The site on SarZ, an HTH-type transcriptional regulator from Glutamicibacter, posed a mixed chemical problem: positively charged arginines lay among aromatic rings and small polar side chains, and a 91-residue minibinder had to accommodate them all. Structures and binding outcomes alike were computed, and none was tested experimentally.

Target sequence: MVCFSLYSASRATNRAYAELLAPWQLTYTQYLVLVVLWNEGSKPVREIGDMLQLDSGTLSPLLRRLESKDYIQRQRSESDTRVVNVVLTQQGTELRNDLAHIPEQIACGTGLPDIESAKALVNSLHLITETMQTLPLADRQIPTAPMNVHP

Starting binder: SNEYMLKEVKKVLKSLEETSRFVEENKSLLPEPMLREFKELKSEIEEAVERFRGGSDEEKEDIFEYIMQYGQWLSQLLELMKVWVKEAKAQ

A model of the two together, with the target as the first chain:
Amino acid sequence: MVCFSLYSASRATNRAYAELLAPWQLTYTQYLVLVVLWNEGSKPVREIGDMLQLDSGTLSPLLRRLESKDYIQRQRSESDTRVVNVVLTQQGTELRNDLAHIPEQIACGTGLPDIESAKALVNSLHLITETMQTLPLADRQIPTAPMNVHP
Amino acid sequence: SNEYMLKEVKKVLKSLEETSRFVEENKSLLPEPMLREFKELKSEIEEAVERFRGGSDEEKEDIFEYIMQYGQWLSQLLELMKVWVKEAKAQ
């Protein structure tokens, strides 16, 4: 019950993002990269991959697509040319305004009555994540539904 | 590369066949919400694969991202269904 409920909630949330992002021709994961950059500024490619738990085979095509849409640029670091930074373009920065309603629309879609209910849910999800990561595999008897993690 | 992407898409399709067989063999033991979810996910995978085969190189990359994500969801759903059926048979 709990594991399928976690799976189902995550699936439904993913579909909602896909629907809201479709007019902009953005995938959910492309959107997550933009959210990281909007909130934190330029980031090394590796750090984005670590934050979003994406390997290079998934991340490289995704960044190329965002770059082809002129939302980002990849620039070598001046301090270490082996480091490639992802930087928002002006168009990518302005896109935040066009998508500003998405977080609120998703929050309303949860059906939670207030911010305290949302915080309680987040705490429960964090507890489940921590507990499942420390369980020995040999002793695991309850199926786990890995969640799509939104860092 | 297109060759890498095609290989991974074929793995998802094989996983879909495996999951479909499991559902057919155990349909009477599975709850309606899991069956409904499988039908939706199967439809999403099939549609995405069709678009992948007919898409431009740029379209294939975006669609590939969706197919890989659906494959992960499918694997999770199969594990949930297996445990549900195992518990149902133990009763």

The binder's helix 2 faced target Phe4, Tyr7, Arg11 and Arg15. Its helix 3 ran from target Arg64 and Arg65, past Thr27, to the same aromatic pair. Every replacement was made in the baseline, the best binder up to that point.

The first design had glutamate in place of Pro33, aspartate in place of Glu61, leucine in place of Glu65 and phenylalanine in place of Trp73. Predicted affinity improved over the start. On helix 3, Leu65 traded hydrogen bonds to target Thr27 and Thr29 for packing against Thr27, Gln30 and Leu62. Binder Phe73 kept target Tyr7 and Arg11 while adding Ser10 and Asn14, and binder Asp61 added target Pro61 and Arg65. Broader packing may have helped, though no replacement was isolated. All four entered the baseline.

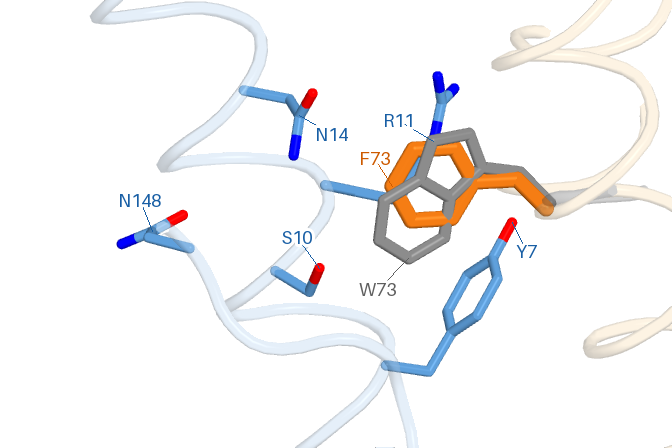
Phenylalanine in place of Trp73, with the old side chain gray, the new one orange, and target residues including Tyr7, Ser10, Arg11 and Asn14 blue. Only one of the repeated predictions is pictured each time, with dashes for its possible hydrogen bonds; the text follows the consensus of the predictions, so the two can differ.

Alanine in place of Glu33, phenylalanine in place of Leu41, glutamine in place of Glu58 and glutamate in place of Asp62 together tended to worsen modelled binding. Binder position 58 lost its salt bridge to target Arg65. Position 62 kept its own bridge but lost a hydrogen bond to target Gln30. These polar losses may explain the decline, and the baseline stood.

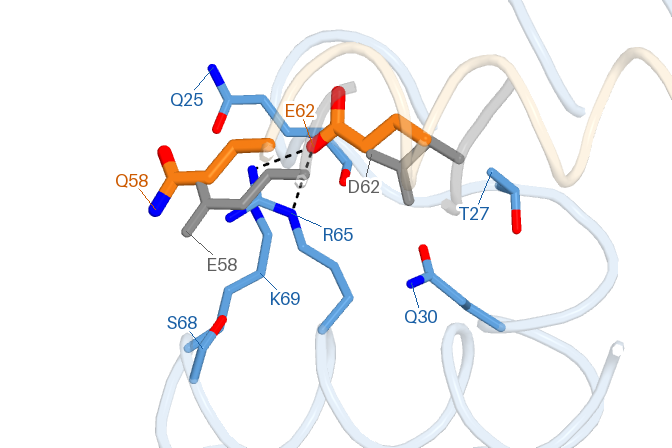
Glutamate in place of Asp62 and glutamine in place of Glu58, near target Gln30 and Arg65.

With threonine in place of Ser20, phenylalanine in place of both Glu58 and Leu80, and glutamate in place of Tyr66, the design was expected to bind less strongly. Binder Phe58 lay against target Arg65 but could not pair with its charge, and position 66 let go of target Thr27. Binder Phe80 met the same partners as leucine, while position 20 remained outside the interface.

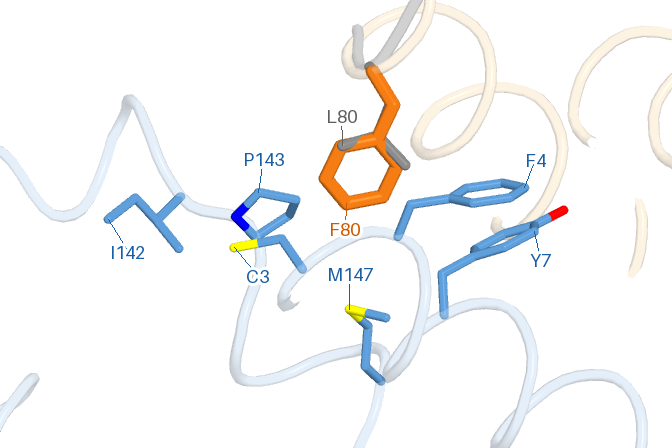
Phenylalanine in place of Leu80, beside target Cys3, Phe4 and Tyr7.

For leucine in place of Phe73 and tyrosine in place of Glu79, the modelled interface was likely worse than the baseline's. Leucine retained target Tyr7 and Arg11 but no longer reached Ser10 or Asn14, suggesting that a flat ring covered this surface better. The tyrosine found target Thr144 and Ala145, apparently without making up the difference.

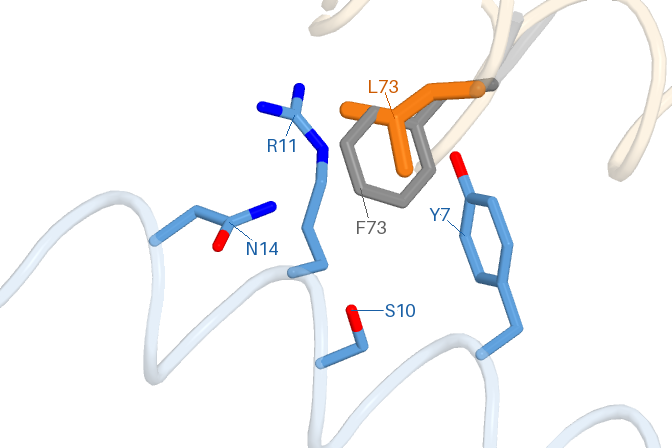
Leucine in place of Phe73, among target Tyr7, Ser10, Arg11 and Asn14.

When the binder carried aspartate in place of Glu40 and asparagine in place of Glu58, its predicted affinity held about steady. The shorter aspartate only grazed target Arg11 and Arg15, and asparagine exchanged a salt bridge with target Arg65 for a backbone hydrogen bond. Neither original bridge seemed essential, but the baseline was retained.

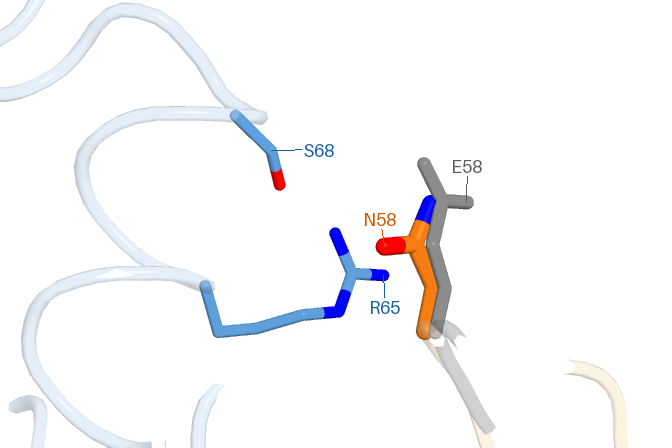
Asparagine in place of Glu58, near target Arg65 and Ser68.

Another design had tyrosine in place of both Glu33 and Glu79, arginine in place of Glu44 and alanine in place of Asp62. Predicted affinity declined sharply. On helix 2, Glu44 had bridged target Arg11 and Arg15, whereas the like-charged arginine made no lasting contact. Alanine surrendered the bonds to target Gln30 and Arg65. Losing acids at both ends of the site probably outweighed new contacts from binder Tyr79.

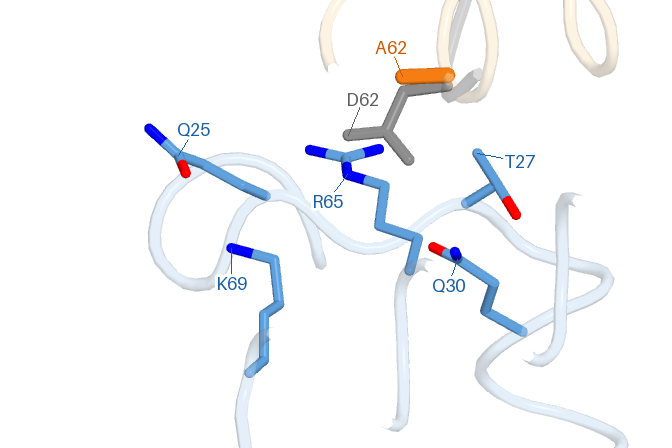
Alanine in place of Asp62, near target Gln30, Arg65 and Lys69.

Asparagine in place of Ser56, with glutamate in place of Tyr66, tended to leave modelled binding alone. Binder position 56 sat in a loop outside the interface. Position 66 again lost target Thr27, which binder Asp62 now touched, so the tyrosine appeared dispensable here. Neither replacement was kept.

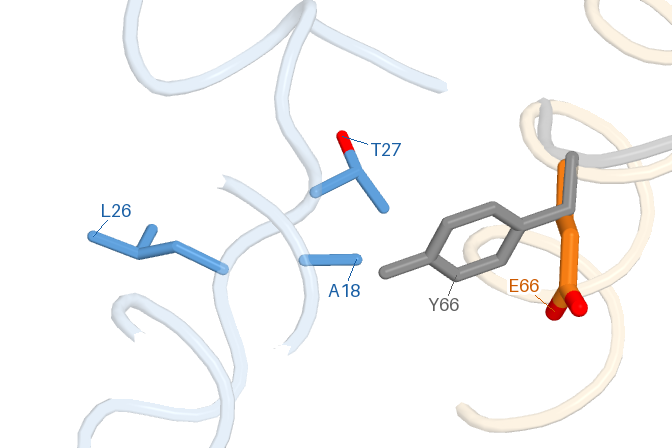
Glutamate in place of Tyr66, near target Ala18, Leu26 and Thr27.

Given asparagine in place of Glu37 and tyrosine in place of Leu77, the design was expected to bind far less strongly. Binder Glu37 had rested against target Phe4 and Tyr7, hydrogen-bonded to Tyr7, and paired with Arg11 and Arg15. The shorter, neutral asparagine merely brushed target Phe4. Since tyrosine kept leucine's partners, position 37 was the likelier cause.

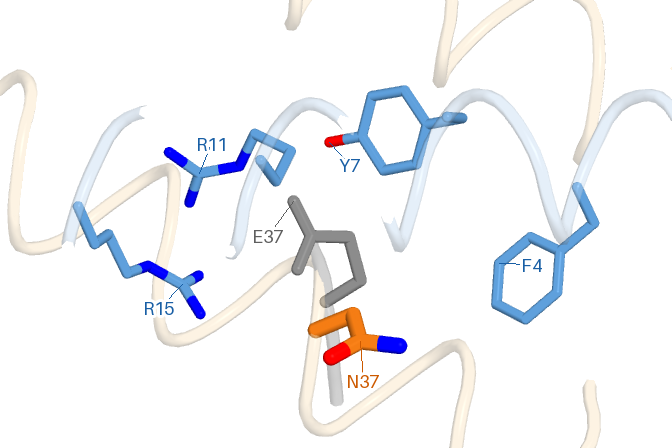
Asparagine in place of Glu37, beside target Phe4, Tyr7, Arg11 and Arg15.

For valine in place of Met5, lysine in place of Glu33, tyrosine in place of Glu44 and glutamate in place of Gln76, the computed interface was likely poorer than the baseline's. Binder Tyr44 offered target Arg15 a hydrogen bond and packing, but the salt bridges were gone, and binder Glu37 also lost its bridge to that arginine. The other replacements left their own contacts unchanged, pointing to weaker charge pairing.

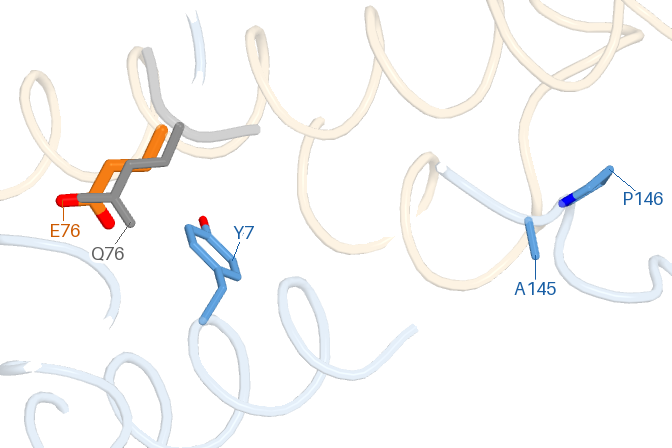
Glutamate in place of Gln76, near target Tyr7, Ala145 and Pro146.

The next design combined phenylalanine in place of Met34, tryptophan in place of Glu37, and glutamine in place of both Glu40 and Leu41. Predicted affinity fell far below the baseline. The binder could not be placed reliably, so its new contacts were unknown. Stripping helix 2 of acids facing target Arg11 and Arg15 while adding bulk plausibly disrupted the fit.

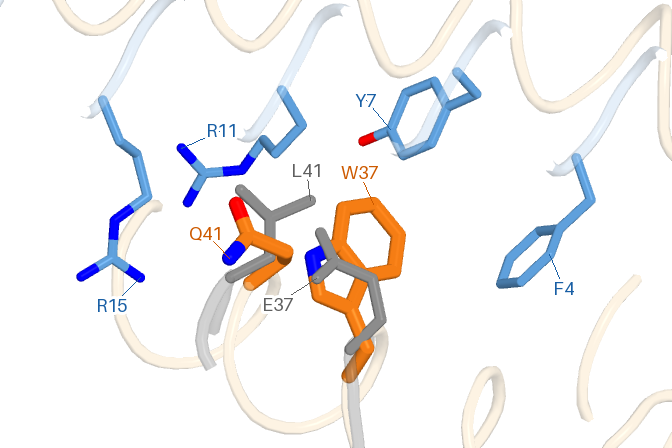
Tryptophan in place of Glu37 and glutamine in place of Leu41, with target Phe4, Tyr7, Arg11 and Arg15.

Tyrosine in place of Glu37, together with aspartate in place of Glu44, greatly worsened modelled binding. The ring spread over target Met1, Cys3, Phe4 and Tyr7 but gave up glutamate's polar bonds. The shorter acid at 44 reached target Arg11 and Tyr7, but missed Arg15, as did binder Glu40. Extra packing seemed a poor substitute for charge pairing.

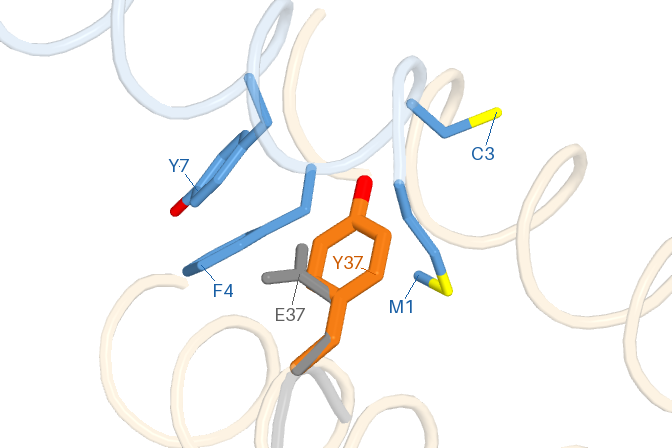
Tyrosine in place of Glu37, with the old binder laid onto the new pose, near target Met1, Cys3, Phe4 and Tyr7.

With serine in place of both Glu37 and Asp62, leucine in place of Glu40 and arginine in place of Tyr66, the design was predicted to bind much more weakly. No trustworthy arrangement of the complex emerged. The removed acids had paired with target Arg11, Arg15 and Arg65, and an added positive charge may have compounded their loss.

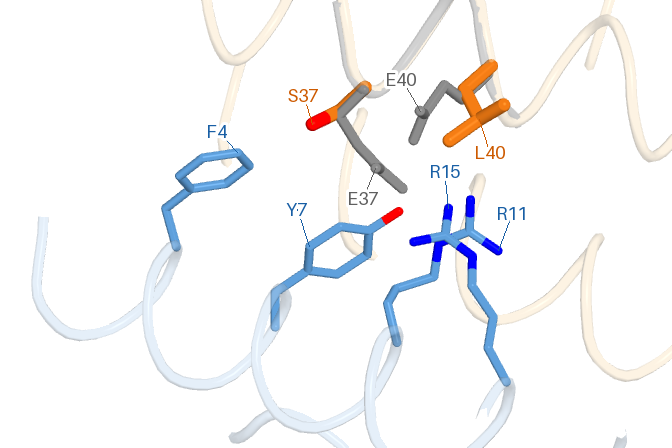
Serine in place of Glu37 and leucine in place of Glu40, laid onto the earlier design's pose beside target Phe4, Tyr7, Arg11 and Arg15.

For phenylalanine in place of both Gln69 and Leu80, the modelled interface was likely worse than the baseline's. Binder position 69 exchanged a hydrogen bond to target Thr29 for packing, and binder Glu37 lost its bridge to target Arg15. The ring at 80 again found no new partners. The lost polar bonds offered a possible reason, without singling out either replacement.

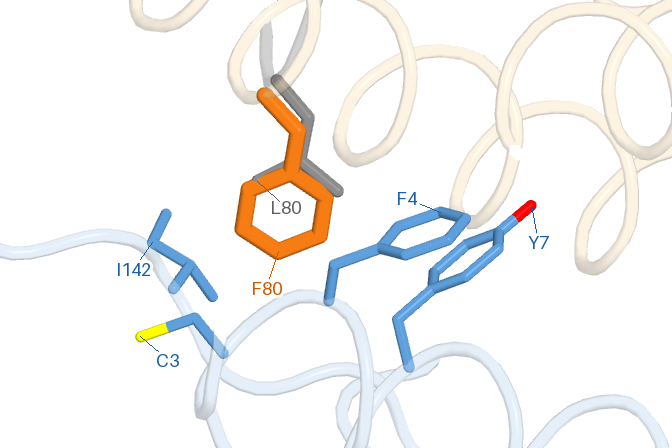
Phenylalanine in place of Leu80, with target Cys3, Phe4, Tyr7 and Ile142.

When the binder carried methionine in place of Phe64 and valine in place of Leu65, its predicted affinity fell. Methionine lost the ring's contact with target Pro61, while valine kept target Thr27 and Leu62 but missed Gln30. Valine's shorter reach and lower helix preference could both have contributed.

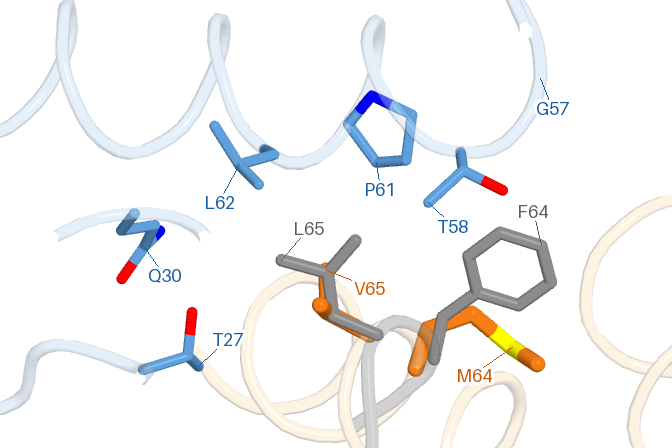
Valine in place of Leu65 and methionine in place of Phe64, near target Thr27, Gln30, Pro61 and Leu62.

A further design had proline in place of Glu33 and asparagine in place of Glu58. Predicted affinity showed no real departure from the baseline, which was kept. Proline touched target Phe4 as glutamate had, and asparagine stayed against target Arg65 without a salt bridge. That bridge again looked optional, making it an unlikely sole cause of earlier declines.

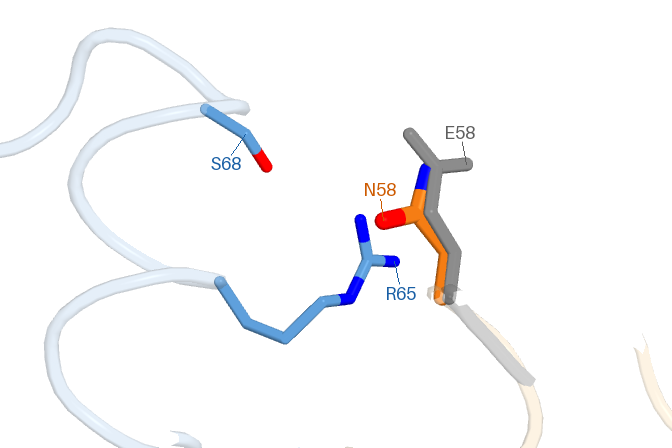
Asparagine in place of Glu58, beside target Arg65 and Ser68.

Threonine in place of Phe64, with tryptophan in place of Leu77, tended to improve modelled binding. Local contacts did not explain this: threonine lost target Pro61, and tryptophan kept target Tyr7 but lost Phe4. The pose shifted, however, bringing binder Tyr4 from target Gly57 onto Pro61. Binder Asp62 gained packing against target Gln25 and a salt bridge to Lys69, while binder Glu58 left target Arg65. This reseating may have supplied the benefit, and both replacements were kept.

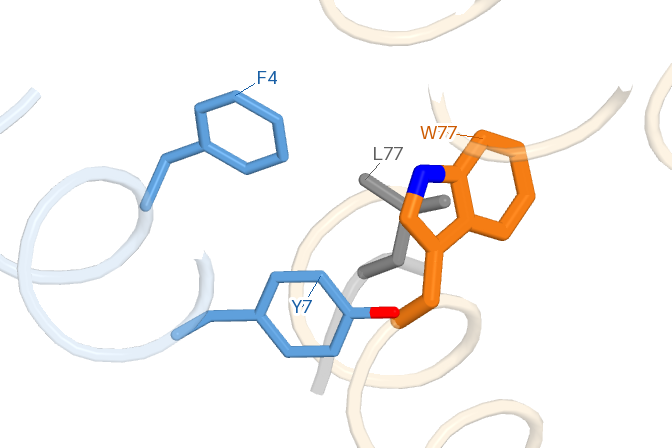
Tryptophan in place of Leu77, beside target Phe4 and Tyr7.

That design was the best overall, with a confidently predicted interface. It differed from the starting binder by Glu33, Asp61, Thr64, Leu65, Phe73 and Trp77.

Final binder: SNEYMLKEVKKVLKSLEETSRFVEENKSLLPEEMLREFKELKSEIEEAVERFRGGSDEEKDDITLYIMQYGQFLSQWLELMKVWVKEAKAQ

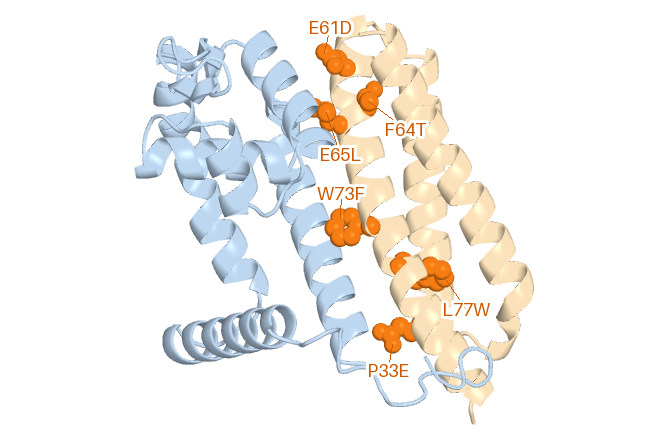
The whole final complex, with the target pale blue, the binder pale orange and side chains that differ from the start as orange spheres.

The predictions favored long acidic side chains at binder positions 37 and 44, facing target Tyr7, Arg11 and Arg15, and aspartate at 62, facing target Arg65 and Lys69. Along helix 3 they favored leucine at 65, a hydrogen-bonding glutamine at 69, phenylalanine at 73, tryptophan at 77 alongside threonine at 64, and leucine at 80, although each preference came from combined replacements. Binder positions 33, 40, 58 and 66 tolerated some change. The clearest thing to avoid was trading Glu37 or Glu44 for a neutral or positive side chain, even one that added packing.